A proline, set in a strand just after two isoleucines, was the most distinctive residue of the site. It belonged to the putative Se/S carrier protein-like domain-containing protein of Eubacterium, and the sequence used may be a single domain of that protein. The binder was a 117-residue nanobody. All structures and binding effects described here were predicted by computation, and none is an experimental result.

Target sequence: MKEQDYYLLTFANTHAAMMAEGILKGLFEITIIPTLREISAGCGISIAIKALDIENVLKQLKTAKFDEALMDTYAVHHRDGKICPEPVCSK

Starting nanobody: QVQLQESGGGLVQAGGSLRLSCAASGSISSFFMMGWYRQAPGKQRELVAVILDGETNYADSVKGRFTISRDNAKNTVYLQMDSLRPEDTAVYYCNAVGDPKDLKQYWGQGTQVTVSS

Modelled complex:
């Protein structure tokens, strides 16, 4: 049973966001959204990832040698009209 | 069924302006996110602008010249394009996500924007 609605990848800068998008595009269903106002990040664009895909997405980024120090991952729930992102710390 | 239809494209001289519209119709009455992408010949499709709950973001190449806005009552997203340059020449695609819980994306067929020097 999934506990979150989707995951959100946030980035330190626009270059990192564009690189991650390029690695994942065509392999996964990814969605570009404005970084949620509840999250403080260096880059105003984020990548939304289906909950079922997150493990394989993170594995693909590792395989492509993406610099994960430039990225954070959030699990996002929509509750009672509020958007509730929670950081995912383990990499 | 969801259908996105772009309009407002055309030929314009450098320095000019255009306003693109994208009207959504079908089974979804409210969208989580709407946005614009573009694809020039021989290039990959790239993000232009996105809007979610009043928050906007833009590609660096268009910041200060393009403005995304949204009319929720009409299920329509707009792209105001000012100070157009020849490098803005592309097919512009409307994009939307209806429900954040499944993240299904919808795409329009595209509208051509051509900026002559």
């Amino acid at each position: 049973m999934k506990e979150q609605d989707y995951y959100l990848l946030t980035f330190a800068n626009t270059h990192a966001a564009m690189m991650a998008e390029g690695i994942l595009k065509g392999l996964f269903e990814i969605t570009i959204i404005p970084t949620l106002r509840e999250i403080s990040a260096g880059c105003g664009i984020s990548i939304a990832i289906k909950a079922l895909d997150i493990e394989n997405v993170l594995k693909q980024l590792k395989t492509a040698k993406f610099d994960e120090a430039l990225m954070d991952t959030y699990a996002v729930h929509h509750r009672d009209g509020k958007i509730c992102p929670e950081p995912v710390c383990s990499k | 069924q969801v259908q996105l239809q772009e309009s407002g494209g055309g030929l314009v001289q450098a320095g000019g302006s255009l306003r693109l519209s994208c009207a959504a119709s079908g089974s979804i009455s409210s969208f989580f996110m709407m946005g614009w992408y573009r694809q020039a010949p021989g290039k990959q499709r790239e993000l232009v602008a996105v809007i979610l709950d009043g928050e906007t973001n833009y590609a660096d190449s268009v910041k200060g010249r393009f403005t995304i806005s949204r009319d929720n009552a009409k299920n329509t997203v707009y792209l105001q394009m000012d100070s157009l340059r020849p490098e803005d020449t592309a097919v512009y695609y409307c994009n939307a996500v209806g429900d954040p819980k499944d993240l299904k994306q919808y795409w329009g067929q595209g509208t051509q924007v051509t900026v002559s020097s």

Residues are numbered sequentially along each chain, without an antibody numbering scheme. A script chose the mutations, and each design was built on and compared with the best so far, called the incumbent.

L103H ranked far worse than the starting nanobody. In CDR3, Leu103 had rested against the target's Tyr6, Ala48, Ile49 and Lys50, and with histidine there the binder could not be placed reliably. A polar ring was probably a poor substitute for leucine on this largely nonpolar patch.

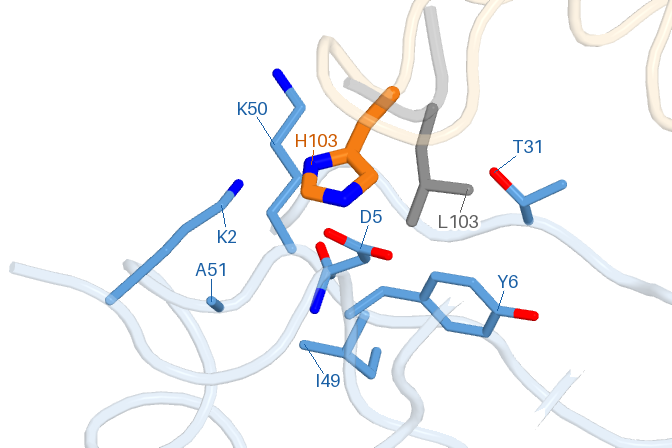
L103H overlaid on the earlier pose near target Tyr6, Ile49 and Lys50, with the old side chain in gray, the new one in orange and target residues in blue. Only one of the repeated predictions is pictured each time, with dashes for its possible hydrogen bonds; the text counts only contacts that most of the models share.

K101D scored below the incumbent. Lys101, also in CDR3, had lain against the target's Asp5, and the mutant's binding position was uncertain. Putting a negative charge beside that aspartate may have introduced repulsion.

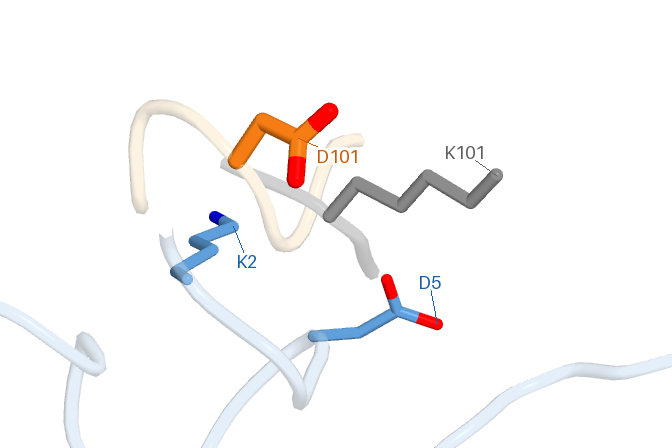
K101D overlaid on the earlier pose, with target Lys2 and Asp5.

With E55W+L103D, predicted binding was much weaker. The pair removed a salt bridge from Glu55 in CDR2 to the target's Arg37 and put a carboxylate on the nonpolar patch that Leu103 had covered. No dependable pose emerged, and either mutation could have been responsible.

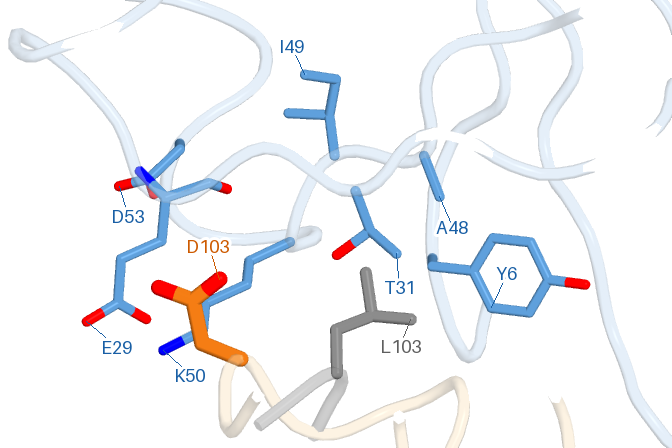
L103D overlaid on the earlier pose, with target Tyr6, Ala48, Ile49 and Lys50.

I51L ranked worse. Ile51 of CDR2 had only grazed the target's Pro34, yet the leucine version had no well-defined pose. So marginal a contact did not explain the loss, though the different branching may have disturbed the nanobody's own packing.

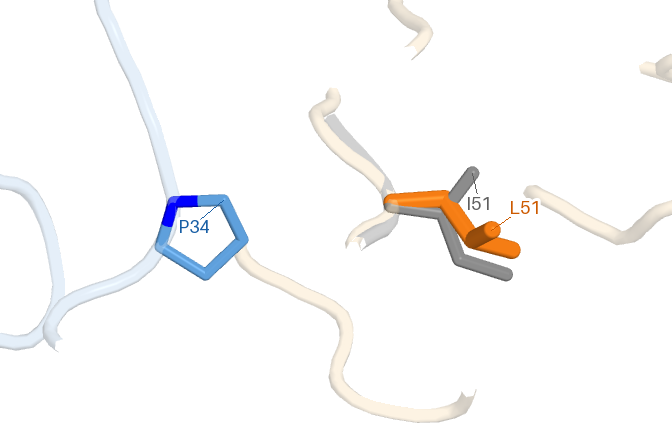
I51L overlaid on the earlier pose, beside target Pro34.

L52A+N57Y scored above the starting nanobody and became the incumbent. In CDR2, Leu52 had touched the target's Ile33 and Pro34, whereas alanine reached only Pro34. Tyr57 still lay over target Gly44 and Ile45, without the asparagine's hydrogen bond to the Gly44 backbone.

The pose also shifted. The binder's Met33 met Pro34, and its Lys101 met the target's His78. Binder Pro100 exchanged its packing against Tyr6 and His78 for a backbone hydrogen bond to Tyr6, while Phe32 in CDR1 left His78. The gain may have come from this reseating, but neither mutation could be credited alone.

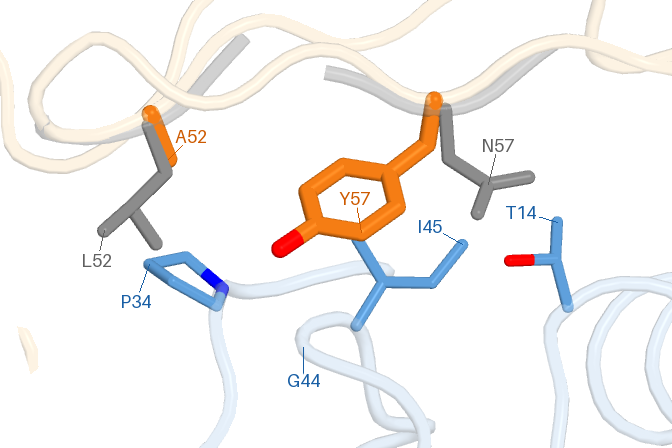
L52A+N57Y with the old binder overlaid on the new pose, showing target Thr14, Pro34, Gly44 and Ile45.

Y57F+L103F weakened predicted binding. Phe57 kept the tyrosine's contacts with target Gly44 and Ile45. Leu103 had by then settled against the target's Tyr6, Ile33 and Ala48, and phenylalanine gave up Ile33 while reaching Ile49 and Lys50. The backbone hydrogen bond from binder Pro100 to Tyr6 disappeared, so the larger ring may have displaced CDR3, although the missing hydroxyl at 57 could also have mattered.

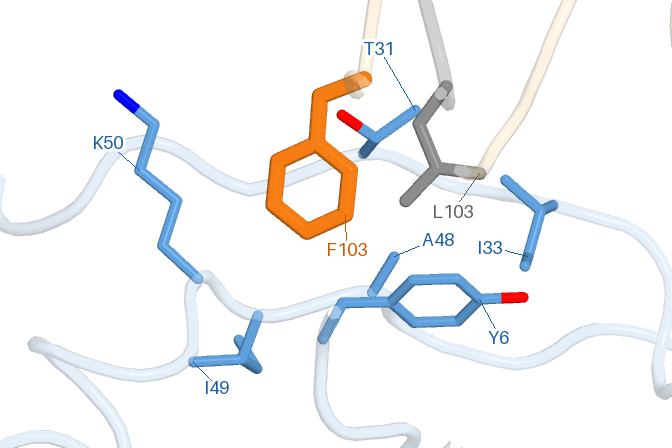
L103F among target Tyr6, Ile33, Ala48, Ile49 and Lys50.

P100Y ranked about level with the incumbent, which was retained. Tyrosine preserved the backbone hydrogen bond to the target's Tyr6 and added a contact with Ile83. A bond made through the main chain can survive a change of side chain, and the extra packing brought no evident benefit.

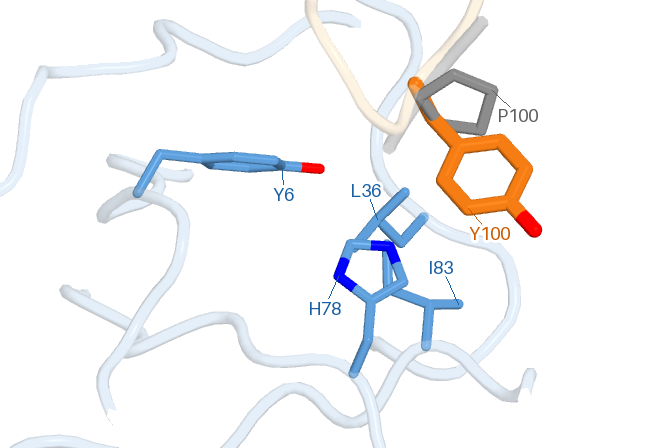
P100Y with target Tyr6, Leu36, His78 and Ile83.

P100F+Q105T scored far below the incumbent, and its pose was unreliable. Pro100 had bonded to the target's Tyr6, while Gln105, further along CDR3, had hydrogen-bonded to the Ile30 backbone and to Thr31. Since an aromatic ring had been tolerated at 100, the likelier cause was that threonine was too short to make the glutamine's bonds.

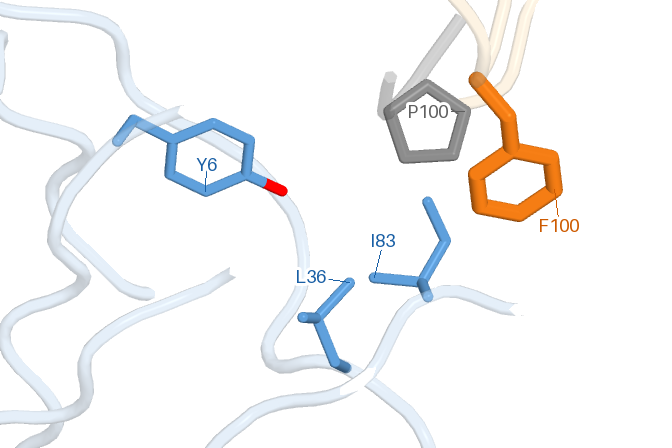
P100F overlaid on the earlier pose, with target Tyr6, Leu36 and Ile83.

Predicted binding was far weaker for Y57S+Y58H+L103E. Tyr57 had covered the target's Gly44 and Ile45, Tyr58 had brushed Thr14 and Met18, and Leu103 had sat against Tyr6, Ile33 and Ala48. The mutant could not be placed with confidence. A charge at 103 was a plausible cause, in keeping with the earlier polar substitutions there, but it was not isolated.

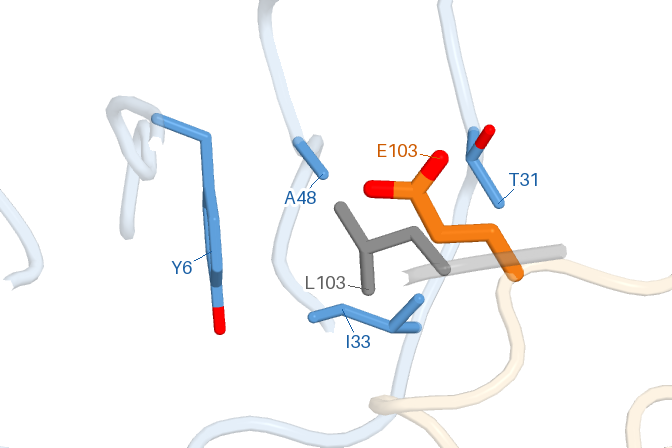
L103E with target Tyr6, Thr31, Ile33 and Ala48.

D53E left predicted binding essentially unchanged and was not kept. Asp53 in CDR2 had formed a salt bridge with the target's Arg37, whereas the longer glutamate made no lasting contact. The bridge apparently contributed little, as is common for ion pairs exposed to water.

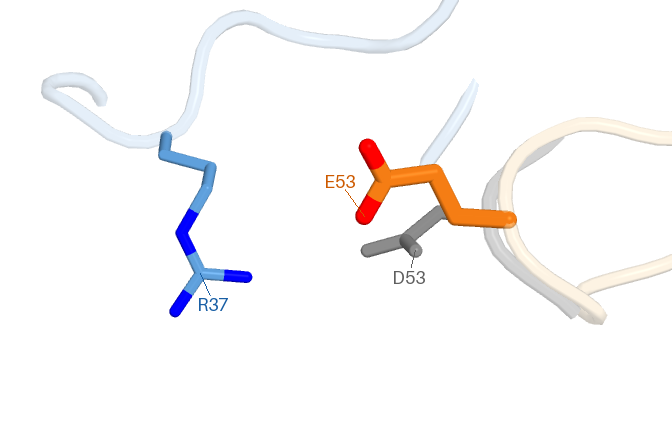
D53E beside target Arg37.

Q105L ranked far worse. Gln105 had lain against the target's Thr31 and hydrogen-bonded both to it and to the Ile30 backbone. Leucine has similar bulk but no polar side-chain atoms, and the design lacked a trustworthy pose. This single mutation suggested that the amide's bonds helped fix the binder in place.

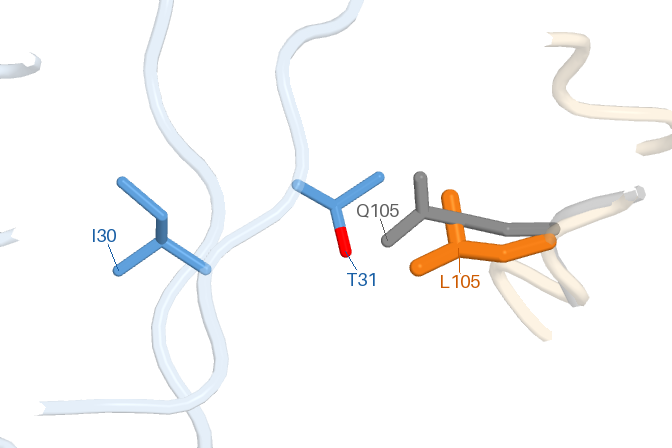
Q105L with target Ile30 and Thr31.

F32M strengthened predicted binding, and the design took over as incumbent. Methionine touched the same target residues as phenylalanine had, Ile33 and Pro34, and the binder's neighbouring Met33 gained a contact with Ile33. A flexible nonpolar chain may have followed this ridge better than a rigid ring, letting CDR1 settle closer.

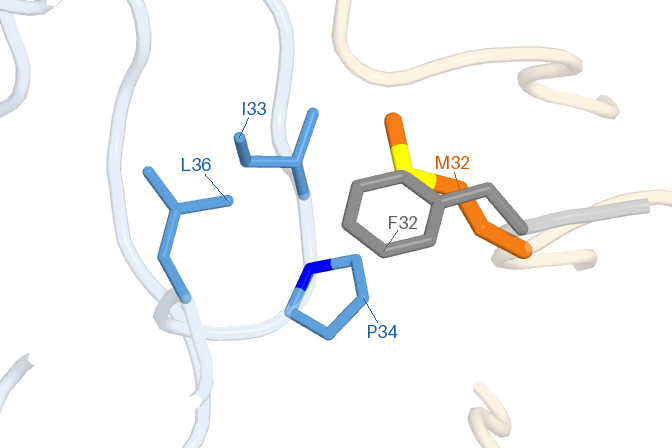
F32M against target Ile33, Pro34 and Leu36.

Y58H+A59S scored much the same as the incumbent and was set aside. Both CDR2 positions only skimmed the target's Met18, before and after mutation, and framework Leu47 gained a contact with target Glu21. These peripheral positions seemed to tolerate modest polar changes.

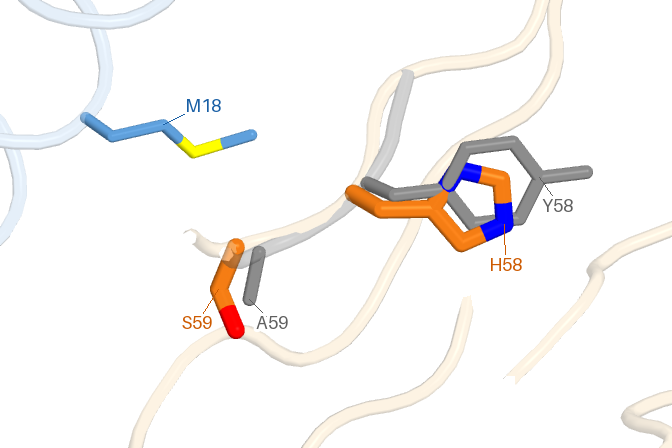
Y58H+A59S near target Met18.

M32Y+Y58V+K101L ranked worse. Tyr32 still met the target's Ile33 and Pro34, Val58 lost the faint contact with Met18, and Leu101 touched His78 and Ile83 as lysine had. The binder's Met33 lost the Ile33 contact it had gained with F32M. That fitted the idea that a ring at 32 held CDR1 away, although the other mutations may have contributed.

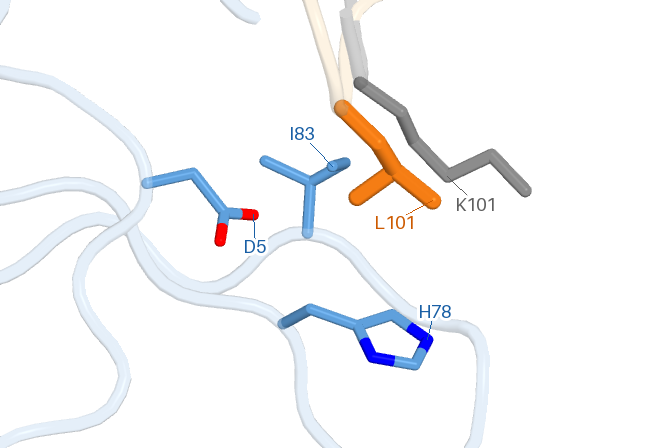
K101L with target Asp5, His78 and Ile83.

Predicted binding was weaker with M33G+K101R. Binder Met33 had spanned the target's Ile32, Ile33 and Pro34, and glycine kept none of those contacts. Arg101 stayed against target His78 and hydrogen-bonded to the Gly81 backbone, but lost Ile83. Emptying position 33 probably cost more than the new bond returned, though the two effects were not separated.

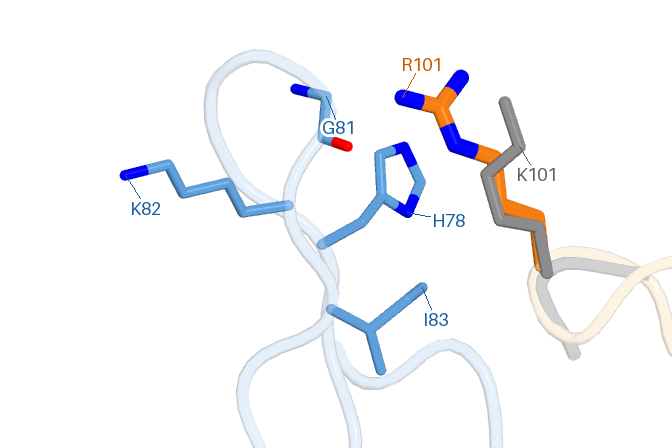
K101R with target His78, Gly81, Lys82 and Ile83.

Y57I+A59W+P100G scored below the incumbent. Tyr57 had touched the target's Thr14, Gly44 and Ile45, while isoleucine reached only Ile45. Trp59 made firmer contact with Met18 than alanine had, but framework Leu47 lost its own contact there. Gly100 kept the backbone bond to target Tyr6 and lost Ile83. Competition for Met18 or a floppier CDR3 could have accounted for the drop.

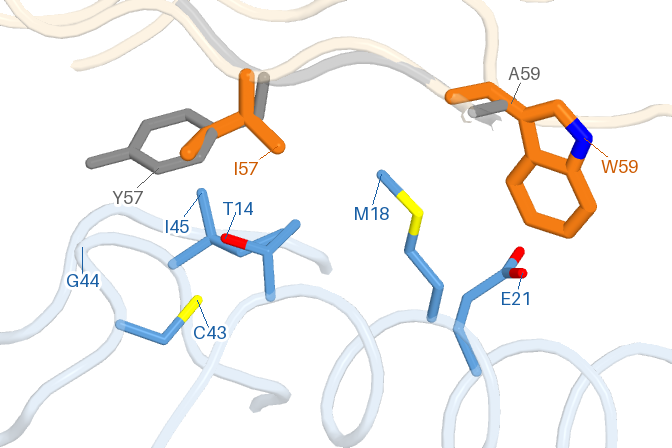
Y57I+A59W with target Thr14, Met18, Gly44 and Ile45.

M32F+A52Y+K101F ranked worse. Phe32 and Tyr52 kept their predecessors' contacts on the target's Ile33–Pro34 ridge, and Phe101 added Gly81 and Lys82 to the lysine's contacts with His78 and Ile83. The contacts alone did not explain the outcome, but the design reversed the favorable F32M and returned bulk to position 52.

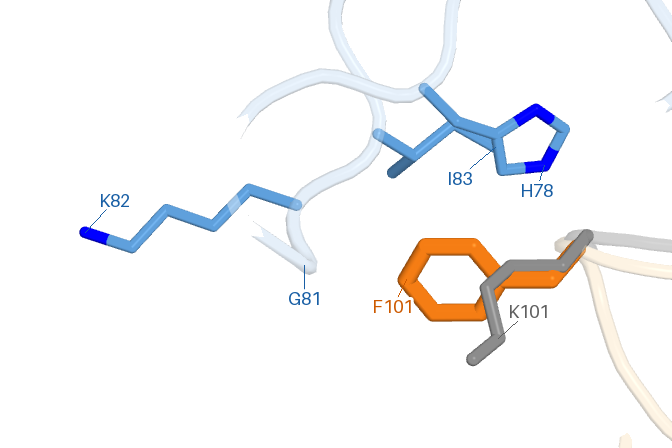
K101F against target His78, Gly81, Lys82 and Ile83.

M33T+Y57G+K101Y scored above the incumbent and replaced it. Thr33 gave up the methionine's contacts with target Ile33 and Pro34, but stayed against Ile32 and hydrogen-bonded to its backbone. Gly57 came only lightly into contact with Thr14, Met18 and Ile45. Tyr101 kept His78 and Ile83 and added a hydrogen bond to the Gly81 backbone, combining features that phenylalanine and arginine had offered separately.

Elsewhere, the binder's Leu47, Val50 and Asp53 gained contacts with target Glu21, Ile32 and Pro34, respectively. Smaller side chains at 33 and 57 may have let the surfaces close up, but no one mutation could be credited.

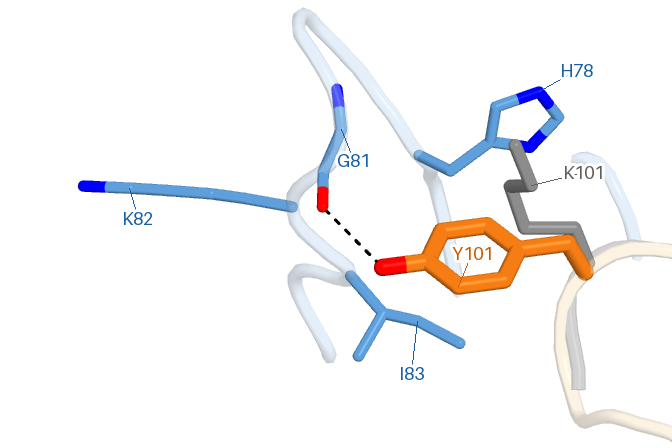
K101Y with target His78, Gly81, Lys82 and Ile83.

P100Y, on this new background, ranked no better or worse to any clear degree, and proline stayed. Tyrosine kept the backbone bond to the target's Tyr6 and the contact with Ile83, and added a hydrogen bond to His78 and packing against Ile33 and Leu36. The contacts did not show why these additions earned nothing.

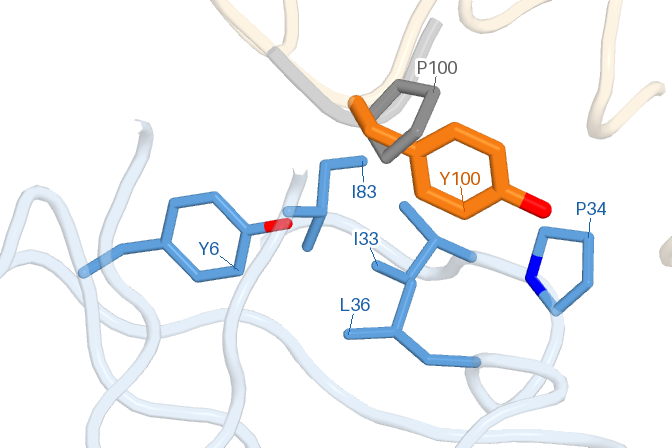
P100Y with target Tyr6, Ile33, Pro34, Leu36 and Ile83.

The best design overall was therefore the one produced by M33T+Y57G+K101Y, which differed from the start by F32M+M33T+L52A+N57G+K101Y. It ranked far better than the starting nanobody, and its interface was predicted with confidence.

Final nanobody: QVQLQESGGGLVQAGGSLRLSCAASGSISSFMTMGWYRQAPGKQRELVAVIADGETGYADSVKGRFTISRDNAKNTVYLQMDSLRPEDTAVYYCNAVGDPYDLKQYWGQGTQVTVSS

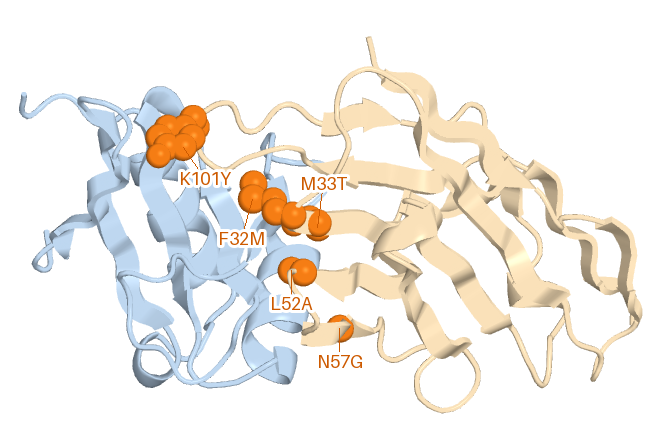
The final complex, with the target in pale blue, the binder in pale orange and the side chains that differ from the start as orange spheres.

The predictions favored a binder that lay closely along the target's Ile30–Pro34 stretch and met its backbone with hydrogen bonds. Gln105 supplied an amide to Ile30 and Thr31, with binder Val97 also against Thr31, and the small polar Thr33 bonded to Ile32, with Val50 alongside. Over the target's Ile33 and Pro34, flexible methionine was preferred to phenylalanine at binder position 32, accompanied by a small alanine at 52.

On one flank, the predictions favored a medium-sized aliphatic leucine at 103 against target Tyr6, Ile33 and Ala48. Position 100 bonded to Tyr6 through its backbone and accepted proline or tyrosine. Tyrosine at 101 offered both a ring for His78 and Ile83 and a hydrogen bond to Gly81. On the other flank, binder Leu47 covered target Met18 and Glu21, and Glu55 bonded to Thr14 and lay over Gly44 and Ile45, beside a glycine at 57. The support for the residues at 33, 52, 57 and 101 came only from combined mutations.

The predictions argued against histidine at 103, loss of the amide at 105, an acid at 101 and disturbing Ile51. Less directly, they also disfavored a charge or phenylalanine at 103 and glycine at 33. Added contacts did not by themselves improve predicted binding, and the best design had no salt bridge to the target's Arg37.